Biochemist: The target is a GntR family transcriptional regulator from Pseudomonadota, possibly just one domain of it.

Target sequence: MTAGIALQGSGIHAAPAPASLPQLDGNARLGELLPRDRKPLYAQFAHMLRRAITEGRLEAGAALPPERDLAAEYGVSRITIRKAIAELAEDGLLTRKQGAGTTVTRRIEQNFSRISSFSEEMTARGQLPSSAWILRAAGAVTPVEAMQLNLSPGAPVMRFHRVRIADDAPMAIEFSTVPSYCLSGIDDVSESLYAALALTGHRPVRALQRLRAVPFTGSQARLLRVEAGTPGLLIERCGFLRDGRPVEYTQSYYRGDTYDFVAELTDL

Starting nanobody, numbered sequentially along the chain: QVQLQESGGGLVQPGGSLRLSCAASGTDLRKNLVGWYRQAPGKERELVASILLEWVIEYAESVEGRFTISRDNVKNTLYLQMNSLKPEDTAMYYCRDNYNQSWGQGTQVTVSS

Computed backbone of the complex, before any changes:
């Protein structure tokens, strides 16, 4: 099979590809604002804009008109537009540059065939990785972890659970488990698990990973600032050393509205 | 070294209010899952409220609507505002930094019937 992804980004078509929307110059294609007293106008505008982005009607990298022009077009205050834009920027769907305007955030295209960490991928893209920490703990291996890590019952492991953040937007929920022998201590991990593993000679050199679509639970959606039931991408990775020992079992729940996982297929 | 110091407990009549504080040092409460737990005599310690980030807040069902967790990032202090207190809220209340698995010493809340 030599057919592969023919286009960069969102060029694969199962249905008509998302088309660029017409410019936002007086066209009502995003929707209409209802000046009734149910939902605030900024929330209505944010919802319409979110829909346009997630449905592909506004393409990645597209520039929004200036806030003044949007306010005039939709008959609302500039504060209303600014508040809606700020909400979407906090959610990772819009990018604001000082003095340069607002654009639709480009989707992250992560190479599914290369072994790398979240921190490495974000840094390579010029983004600042960080974490909101749910848990770090040493403990005894569970039966599932023991099978994945090829460990005996009762073996010591270290667990790292966190929300992964890029440029202040939540991107993924990550649950990592490593055998305790792979690290000097639980404090070895500051931001990058792989950087910590490299310092002890236990960075994985090979991995097996599986991707599944899942709906986010209510708690997962709250952690990621998305709606419950939003499509997520579950990546389960088992990382191995050169000698074949498994040293990492990681489950990561990525936002499906910001990530594309891409693999080049070749005839090997 | 992580240190957590609770204060603000005391004796209060049913229907009253208290505000608990947890001053933290050696940790940054902004980035960690932190919360309040309580332990009544003869019972296991239970979660009362927790906060992660500005938008992830959880409450035990028994206190929802009456208690409010909040955080002052400048003072690095976690708060629990307790309103409409009931005798069953009587317990030792503990602050926890889940990331560091650290507990405070606790502050006693007593709601006399």
């Amino acid at each position: 099979m030599t057919a592969g992804i023919a286009l960069q980004g969102s060029g694969i078509h199962a249905a008509p590809a998302p088309a660029s929307l017409p410019q936002l110059d007086g066209n009502a294609r995003l929707g209409e604002l209802l000046p009734r007293d149910r939902k605030p106008l900024y929330a209505q505008f944010a919802h319409m804009l979110r829909r346009a982005i997630t449905e592909g009607r506004l393409e990645a990298g597209a520039a929004l008109p200036p806030e003044r022009d949007l306010a005039a077009e939709y008959g609302v205050s500039r504060i209303t537009i600014r508040k809606a834009i700020a909400e979407l920027a906090e959610d990772g769907l819009l990018t604001r540059k000082q003095g340069a305007g607002t654009t639709v955030t480009r989707r992250i295209e992560q190479n599914f065939s290369r072994i790398s960490s979240f921190s490495e991928e974000m840094t390579a893209r010029g983004q600042l990785p960080s974490s909101a920490w749910i848990l770090r703990a040493a403990g005894a291996v569970t039966p599932v972890e023991a099978m994945q890590l090829n460990l005996s019952p009762g073996a010591p492991v270290m667990r790292f659970h966190r929300v992964r953040i890029a440029d202040d937007a939540p991107m993924a929920i990550e649950f990592s488990t490593v055998p305790s022998y792979c690290l000097s201590g639980i404090d070895d991990v500051s931001e990058s698990l792989y950087a910590a593993l490299a310092l002890t000679g236990h960075r994985p050199v090979r991995a097996l990973q599986r991707l599944r679509a899942v709906p986010f639970t209510g708690s997962q959606a709250r952690l990621l600032r998305v709606e419950a039931g939003t499509p997520g991408l579950l990546i389960e990775r088992c990382g191995f050393l050169r000698d074949g020992r498994p040293v990492e079992y990681t489950q990561s729940y990525y936002r499906g509205d910001t990530y594309d996982f891409v693999a080049e297929l070749t005839d090997l | 070294q992580v240190q957590l110091q609770e204060s603000g407990g005391g004796l209060v009549q049913p229907g009253g209010s208290l505000r608990l504080s947890c001053a933290a040092s050696g940790t940054d409460l902004r980035k960690n899952l932190v919360g309040w737990y309580r332990q009544a005599p003869g019972k296991e310690r239970e979660l009362v409220a927790s906060i992660l980030l500005e938008w992830v807040i959880e409450y035990a069902e028994s206190v929802e609507g009456r208690f409010t967790i909040s955080r002052d990032n400048v003072k690095n202090t976690l708060y629990l505002q307790m309103n409409s207190l009931k005798p069953e809220d009587t317990a030792m209340y503990y602050c926890r930094d889940n990331y560091n698995q650290s507990w405070g010493q606790g502050t006693q809340v007593t709601v006399s019937s």

Structural biologist: All the structures and outcomes we discuss are computed predictions, and none is a measurement.

Biochemist: What does Tyr99Ile do in the nanobody's CDR3?

Structural biologist: It is predicted to bind more tightly than the start, and becomes the current lead. Tyrosine lies against the target's Trp133 and Arg136, hydrogen bonding to the arginine. Isoleucine gives up that bond but touches the whole target strand from Trp133 to Arg136, while binder Leu53 reaches target Val163. Broader nonpolar contact may outweigh the losses, which include the hydrogen bonds from binder Asn98 and Asn100.

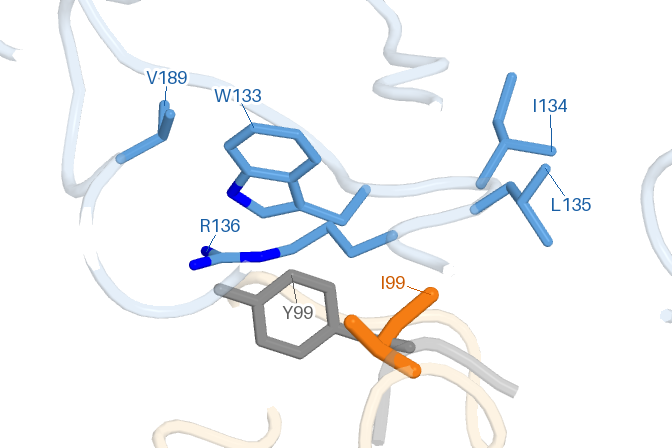
Tyr99Ile beside target Trp133, Ile134, Leu135 and Arg136, with the old side chain gray, the new one orange and target residues blue. Here and below, any dashes link polar atoms that lie close in one sampled model; the text follows the consensus of the predictions, so the two can differ.

Biochemist: And Glu54Pro + Ile99Tyr + Asn100Gln on top of that?

Structural biologist: Predicted binding improves, so this becomes the current lead. The nanobody shifts, and the restored Tyr99 now rests against target Arg136 and Ile186 and hydrogen bonds to Asp187. Gln100 also meets Ile186, where asparagine only grazed Asp187. Binder Asn32 gains a hydrogen bond to target Arg136, and Asn98 recovers its bond to the backbone of target Ile134. Position 54, in CDR2, has no lasting contact before or after. The new pose may explain the gain, but no single edit can take credit.

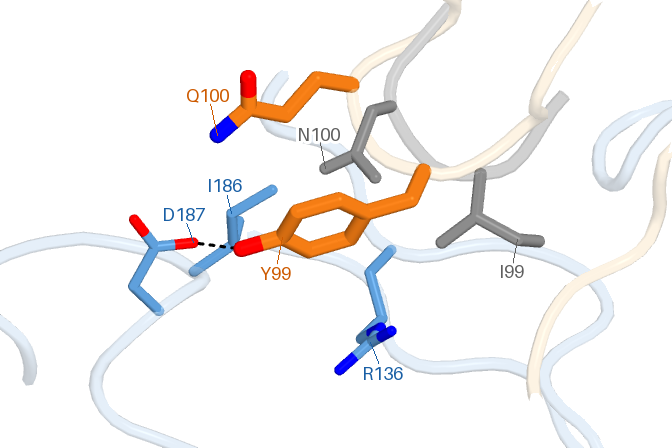
Ile99Tyr + Asn100Gln near target Arg136, Ile186 and Asp187, with the old binder laid onto the new pose.

Biochemist: How does Tyr99His compare?

Structural biologist: Predicted binding is essentially unchanged, and the current lead keeps tyrosine. Histidine preserves the contacts with target Arg136 and Ile186 and the hydrogen bond to Asp187, and adds a bond to Arg136. Either polar ring seems to suit this partly charged patch.

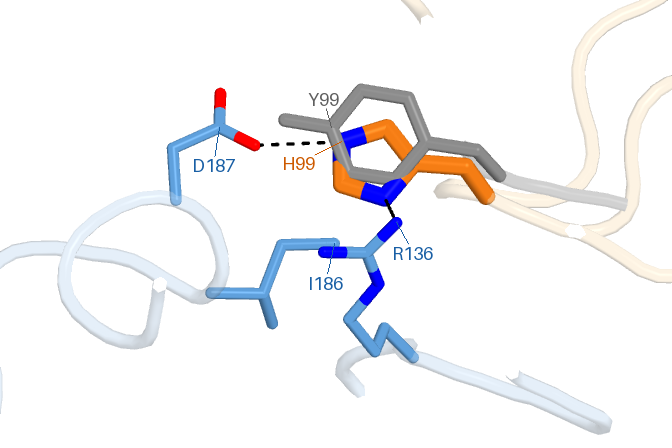
Tyr99His with target Arg136, Ile186 and Asp187.

Biochemist: What about Asn32Gly + Leu33Ile in CDR1, together with Leu53Tyr in CDR2?

Structural biologist: That candidate ranks far worse than the current lead. Glycine loses Asn32's hydrogen bond to target Arg136, and Tyr53 fails to settle where leucine touched target Ala132 and Val163. Ile33 retains leucine's backbone bond to target Trp133 and its contact with Ile134. The pose moves, and binder Tyr99 lets go of target Asp187. The losses at 32 and 53 are plausible causes, but they cannot be separated here.

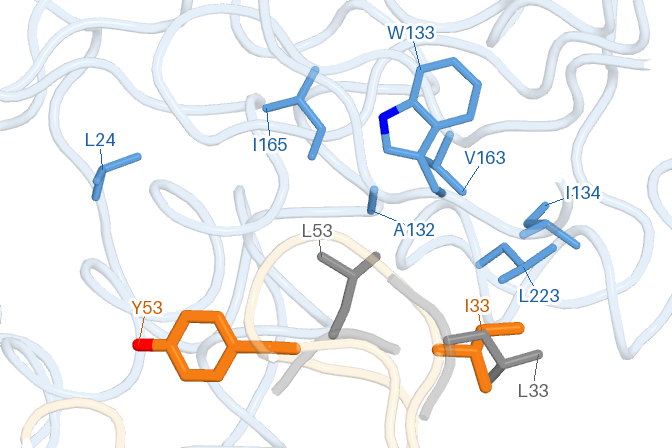
Leu33Ile + Leu53Tyr near target Ala132, Trp133, Ile134 and Val163.

Biochemist: What happens with Asn98Ile in CDR3?

Structural biologist: It is predicted to destabilize the complex severely. Asparagine hydrogen bonds to the backbone of target Ile134, which isoleucine's hydrocarbon side chain cannot do. That may be the cause, though this candidate has no reliable modelled placement from which to read new contacts.

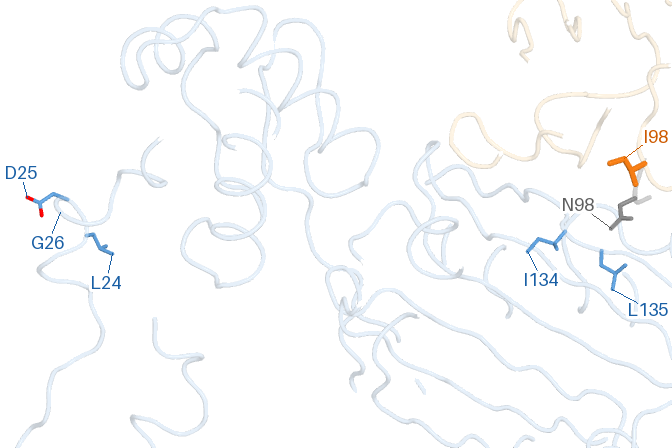
Asn98Ile near target Ile134 and Leu135.

Biochemist: And Tyr99Phe?

Structural biologist: Predicted binding is greatly reduced. Without the hydroxyl, the ring still touches target Arg136 but loses both Ile186 and the hydrogen bond to Asp187. Binder Asn32 also releases target Arg136. Since histidine is tolerated, I infer that a ring here needs a polar group in this pose.

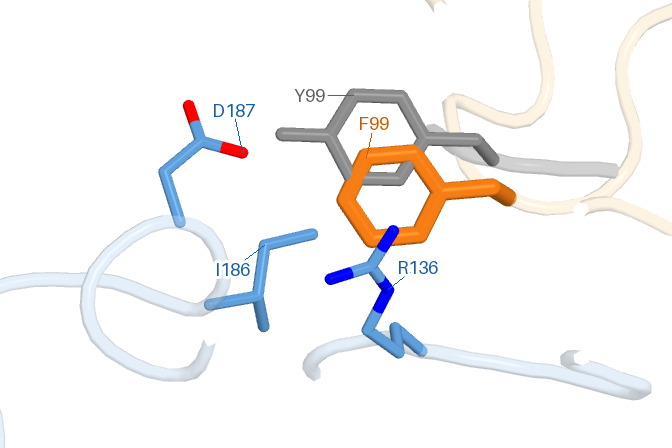
Tyr99Phe with target Arg136, Ile186 and Asp187.

Biochemist: How does Leu53Ile fare?

Structural biologist: It ranks worse than the current lead. Leucine sits against target Ala132 and Val163, whereas isoleucine only brushes Ala132 and Leu223. Binder Leu52 picks up target Ile134, apparently without compensating. The isomers are equally large, so branching closer to the backbone probably fits this nonpolar patch less well.

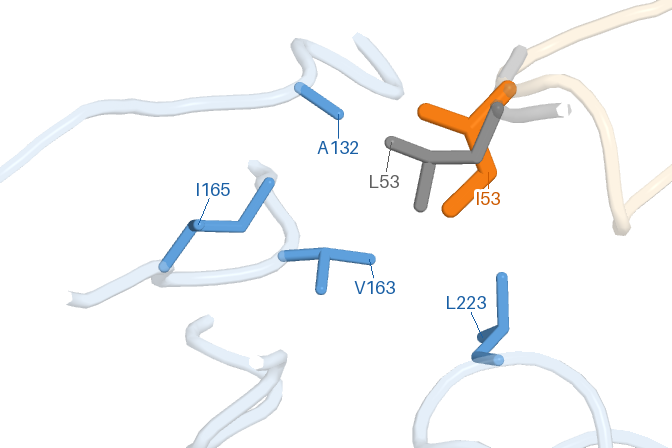
Leu53Ile among target Ala132, Val163, Ile165 and Leu223.

Biochemist: What does Lys31Ser do in CDR1?

Structural biologist: This candidate is predicted to bind much more weakly. Both residues make the same backbone-to-backbone hydrogen bond with target Trp133, so the local contacts don't explain it. Elsewhere, binder Tyr99 loses its bond to target Asp187, which suggests an indirect effect on how the nanobody sits.

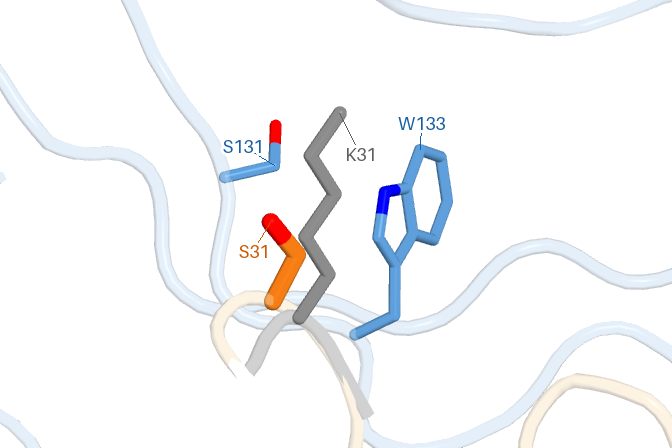
Lys31Ser beside target Ser131 and Trp133.

Biochemist: And Lys31Arg + Trp55Tyr + Gln100Asn?

Structural biologist: It ranks about the same, so the current lead stays. Arg31 keeps the backbone bond to target Trp133 and also leans against that residue. In CDR2, Trp55 touches target Pro170 and Arg225 and hydrogen bonds to the backbones of Arg222 and Leu223. The smaller tyrosine retains only Arg225 and Leu223. Asn100 trades contact with target Ile186 for a hydrogen bond to Arg136.

The pose shifts too: binder Asn32 releases target Arg136, and Tyr99 exchanges its Asp187 bond for contact with target Trp133 and Ile134. Gains and losses appear to balance, so the Asp187 bond is not indispensable in every arrangement.

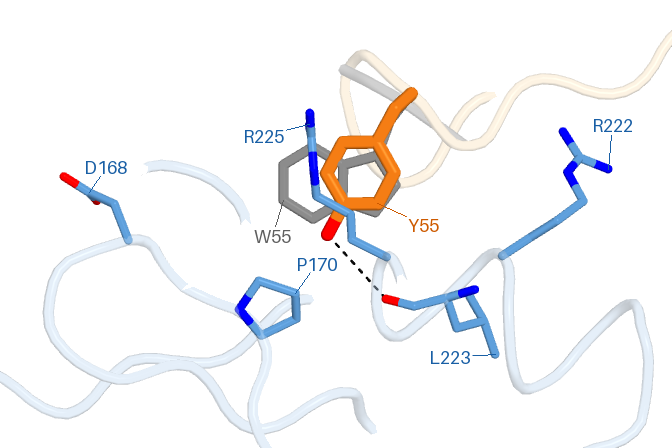
Trp55Tyr near target Pro170, Arg222, Leu223 and Arg225.

Biochemist: What about Asn98Arg?

Structural biologist: Predicted binding falls sharply. Arginine forms no persistent contact to replace asparagine's bond to the target Ile134 backbone, and binder Tyr99 loses target Asp187. Arginine can donate hydrogen bonds, so polarity alone seems insufficient, and length probably matters too.

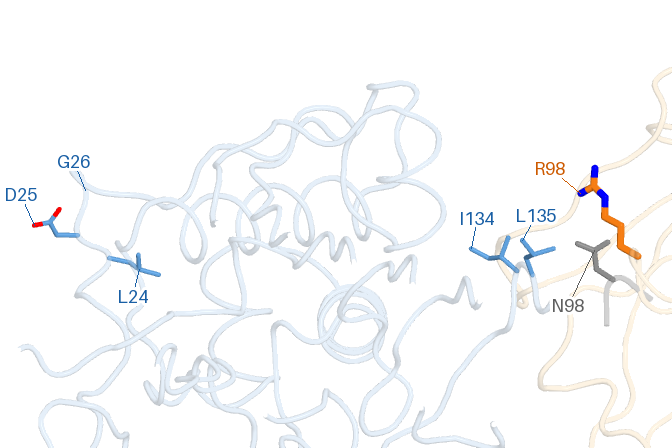
Asn98Arg near target Ile134 and Leu135.

Biochemist: What is the effect of Ile57Val in CDR2?

Structural biologist: The candidate is predicted to bind more weakly. Isoleucine just skims target Arg222, and the shorter valine has no stable contact. So faint a touch hardly explains the result. The extra carbon might instead help support the binder's own loop.

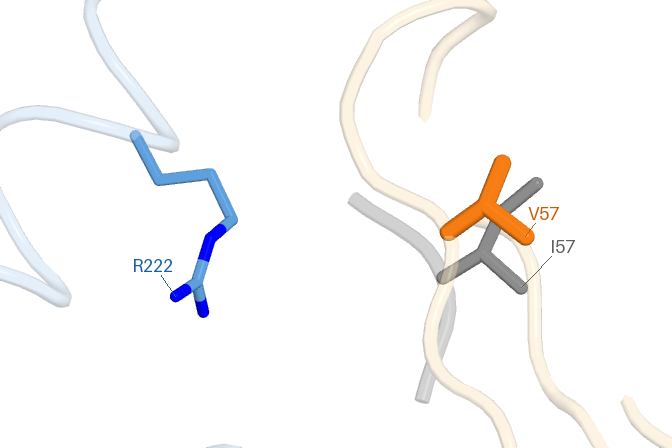
Ile57Val near target Arg222.

Biochemist: And Leu52Tyr + Trp55Ala + Ile57Glu, all in that loop?

Structural biologist: Together they rank far worse, and the modelled pose is too uncertain to assign new contacts. In the current lead, Leu52 touches target Ala132, Trp55 spans Pro170 and Arg225 while bonding to the target backbone, and Ile57 grazes Arg222. Removing the tryptophan ring is a likely cost, but the added bulk at 52 or charge at 57 could also contribute.

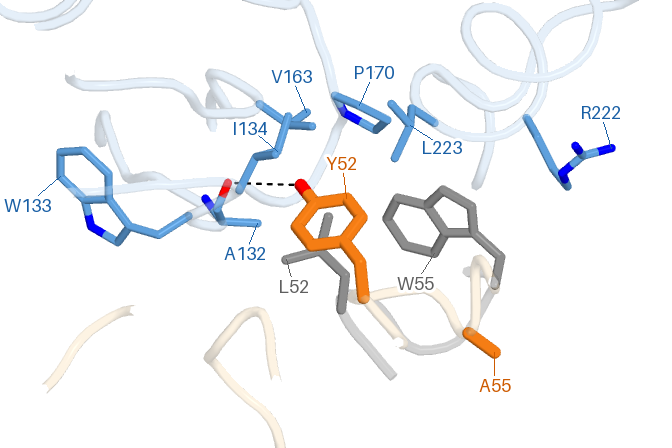
Leu52Tyr + Trp55Ala near target Ala132, Pro170, Arg222 and Leu223.

Biochemist: How does Asn98Val compare?

Structural biologist: Predicted binding is much reduced. Valine is close to asparagine in size, yet makes only glancing contact with target Ile134, and its side chain cannot bond to that backbone. Taken with isoleucine and arginine, this suggests that the position needs to be both short and polar in this pose.

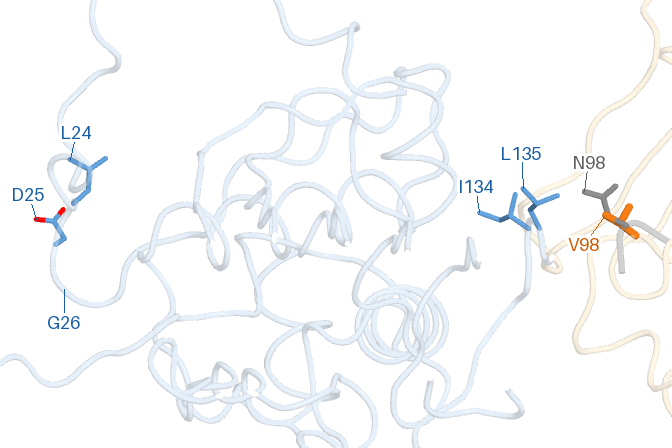
Asn98Val near target Ile134 and Leu135.

Biochemist: What does Val56Ala do in CDR2?

Structural biologist: It is predicted to stabilize the complex, and becomes the current lead. Valine presses against target Leu223, while alanine only lightly meets Leu223 and Arg222. Binder Trp55 also loses its bond to the backbone of target Arg222. These contacts don't account for a gain. A smaller side chain may let the loop settle more comfortably against the target helix, but that is conjecture.

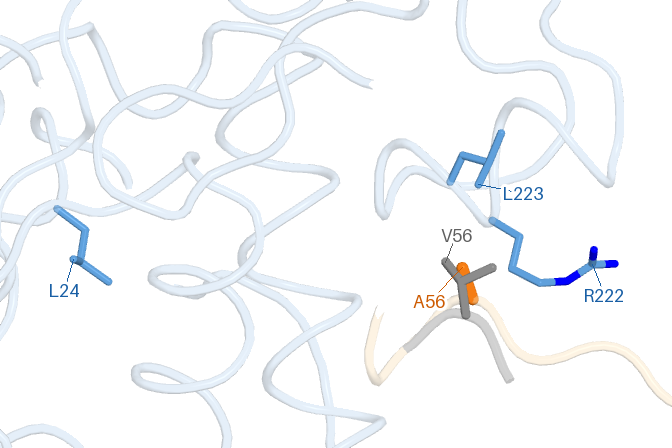
Val56Ala beside target Arg222 and Leu223.

Biochemist: And Leu53Phe on that background?

Structural biologist: It ranks far worse. Phenylalanine keeps target Ala132 and Val163 and adds Ile165. Binder Ala56 moves onto target Leu223, and binder Glu58 forms a salt bridge with target Arg222. However, Trp55 loses its bond to the target Leu223 backbone, and Gln100 loses both its backbone bond with target Arg136 and its contact with Ile186. The larger ring may make local contacts at the expense of the fit elsewhere.

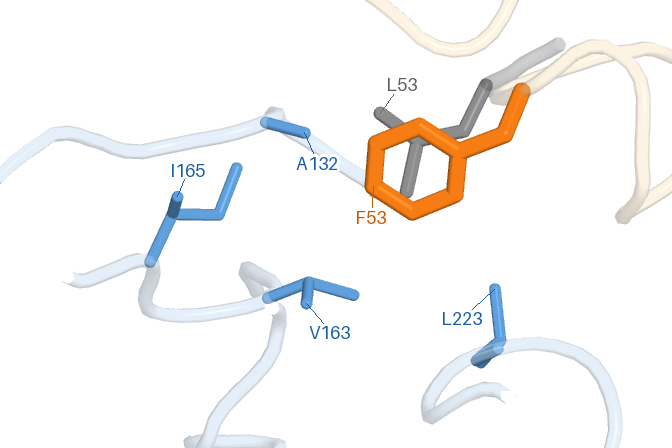
Leu53Phe among target Ala132, Val163, Ile165 and Leu223.

Biochemist: What about Trp55Tyr + Asn98Gly + Gln100His?

Structural biologist: The combination is predicted to bind far more weakly than the current lead. Tyr55 retains target Leu223 and Arg225 but loses Pro170. Gly98 gives up asparagine's bond to target Ile134 and its close contact with Leu135. His100 holds neither target Arg136 nor Ile186. Binder Asn32, Leu53 and Tyr99 lose contacts as well. Tyr55 was tolerated in another combination, so I suspect the CDR3 edits, though none is isolated here.

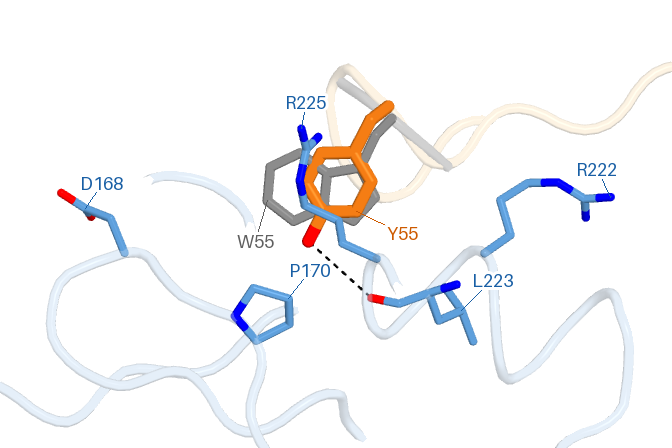
Trp55Tyr near target Pro170, Arg222, Leu223 and Arg225.

Biochemist: Which design is best overall?

Structural biologist: The lead carrying Glu54Pro + Val56Ala + Asn100Gln, with position 99 back at its original tyrosine. It ranks far better than the start, and its interface is predicted with confidence.

Final sequence: QVQLQESGGGLVQPGGSLRLSCAASGTDLRKNLVGWYRQAPGKERELVASILLPWAIEYAESVEGRFTISRDNVKNTLYLQMNSLKPEDTAMYYCRDNYQQSWGQGTQVTVSS

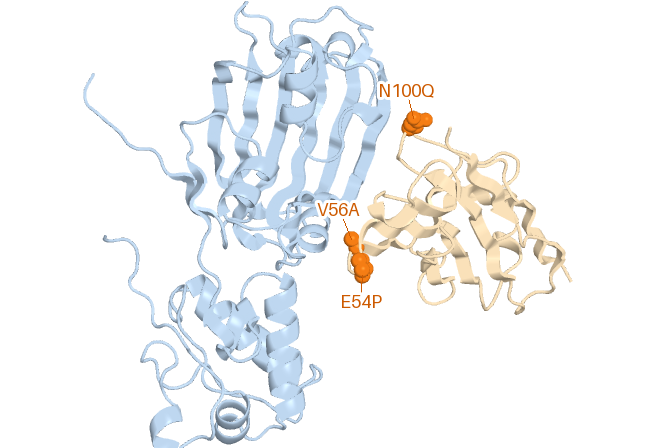
The whole final complex, with the target pale blue, the binder pale orange and side chains that differ from the start as orange spheres.

Biochemist: So what does this target want from a binder?

Structural biologist: The predictions favor a binder that engages the target strand around Trp133 to Arg136. Binder Lys31 and Leu33 pair with the backbone of target Trp133, Asn32 bonds to Arg136, and the short, polar Asn98 bonds to the Ile134 backbone. Position 31 seems to prefer a long, basic side chain. At binder position 99, a polar ring, tyrosine or histidine, suits target Arg136, Ile186 and Asp187, with Gln100 alongside.

In CDR2, they favor leucine at 53 against target Ala132 and Val163, with Leu52 beside it, and an aromatic residue at 55 reaching target Leu223 and Arg225. Alanine is preferred to valine at 56, and isoleucine to valine at 57.

In this pose, the predictions argue against serine at 31, isoleucine or aromatic bulk at 53, nonpolar or long side chains at 98, and phenylalanine at 99. They also disfavor extra local contact that costs the binder its hold elsewhere on the target.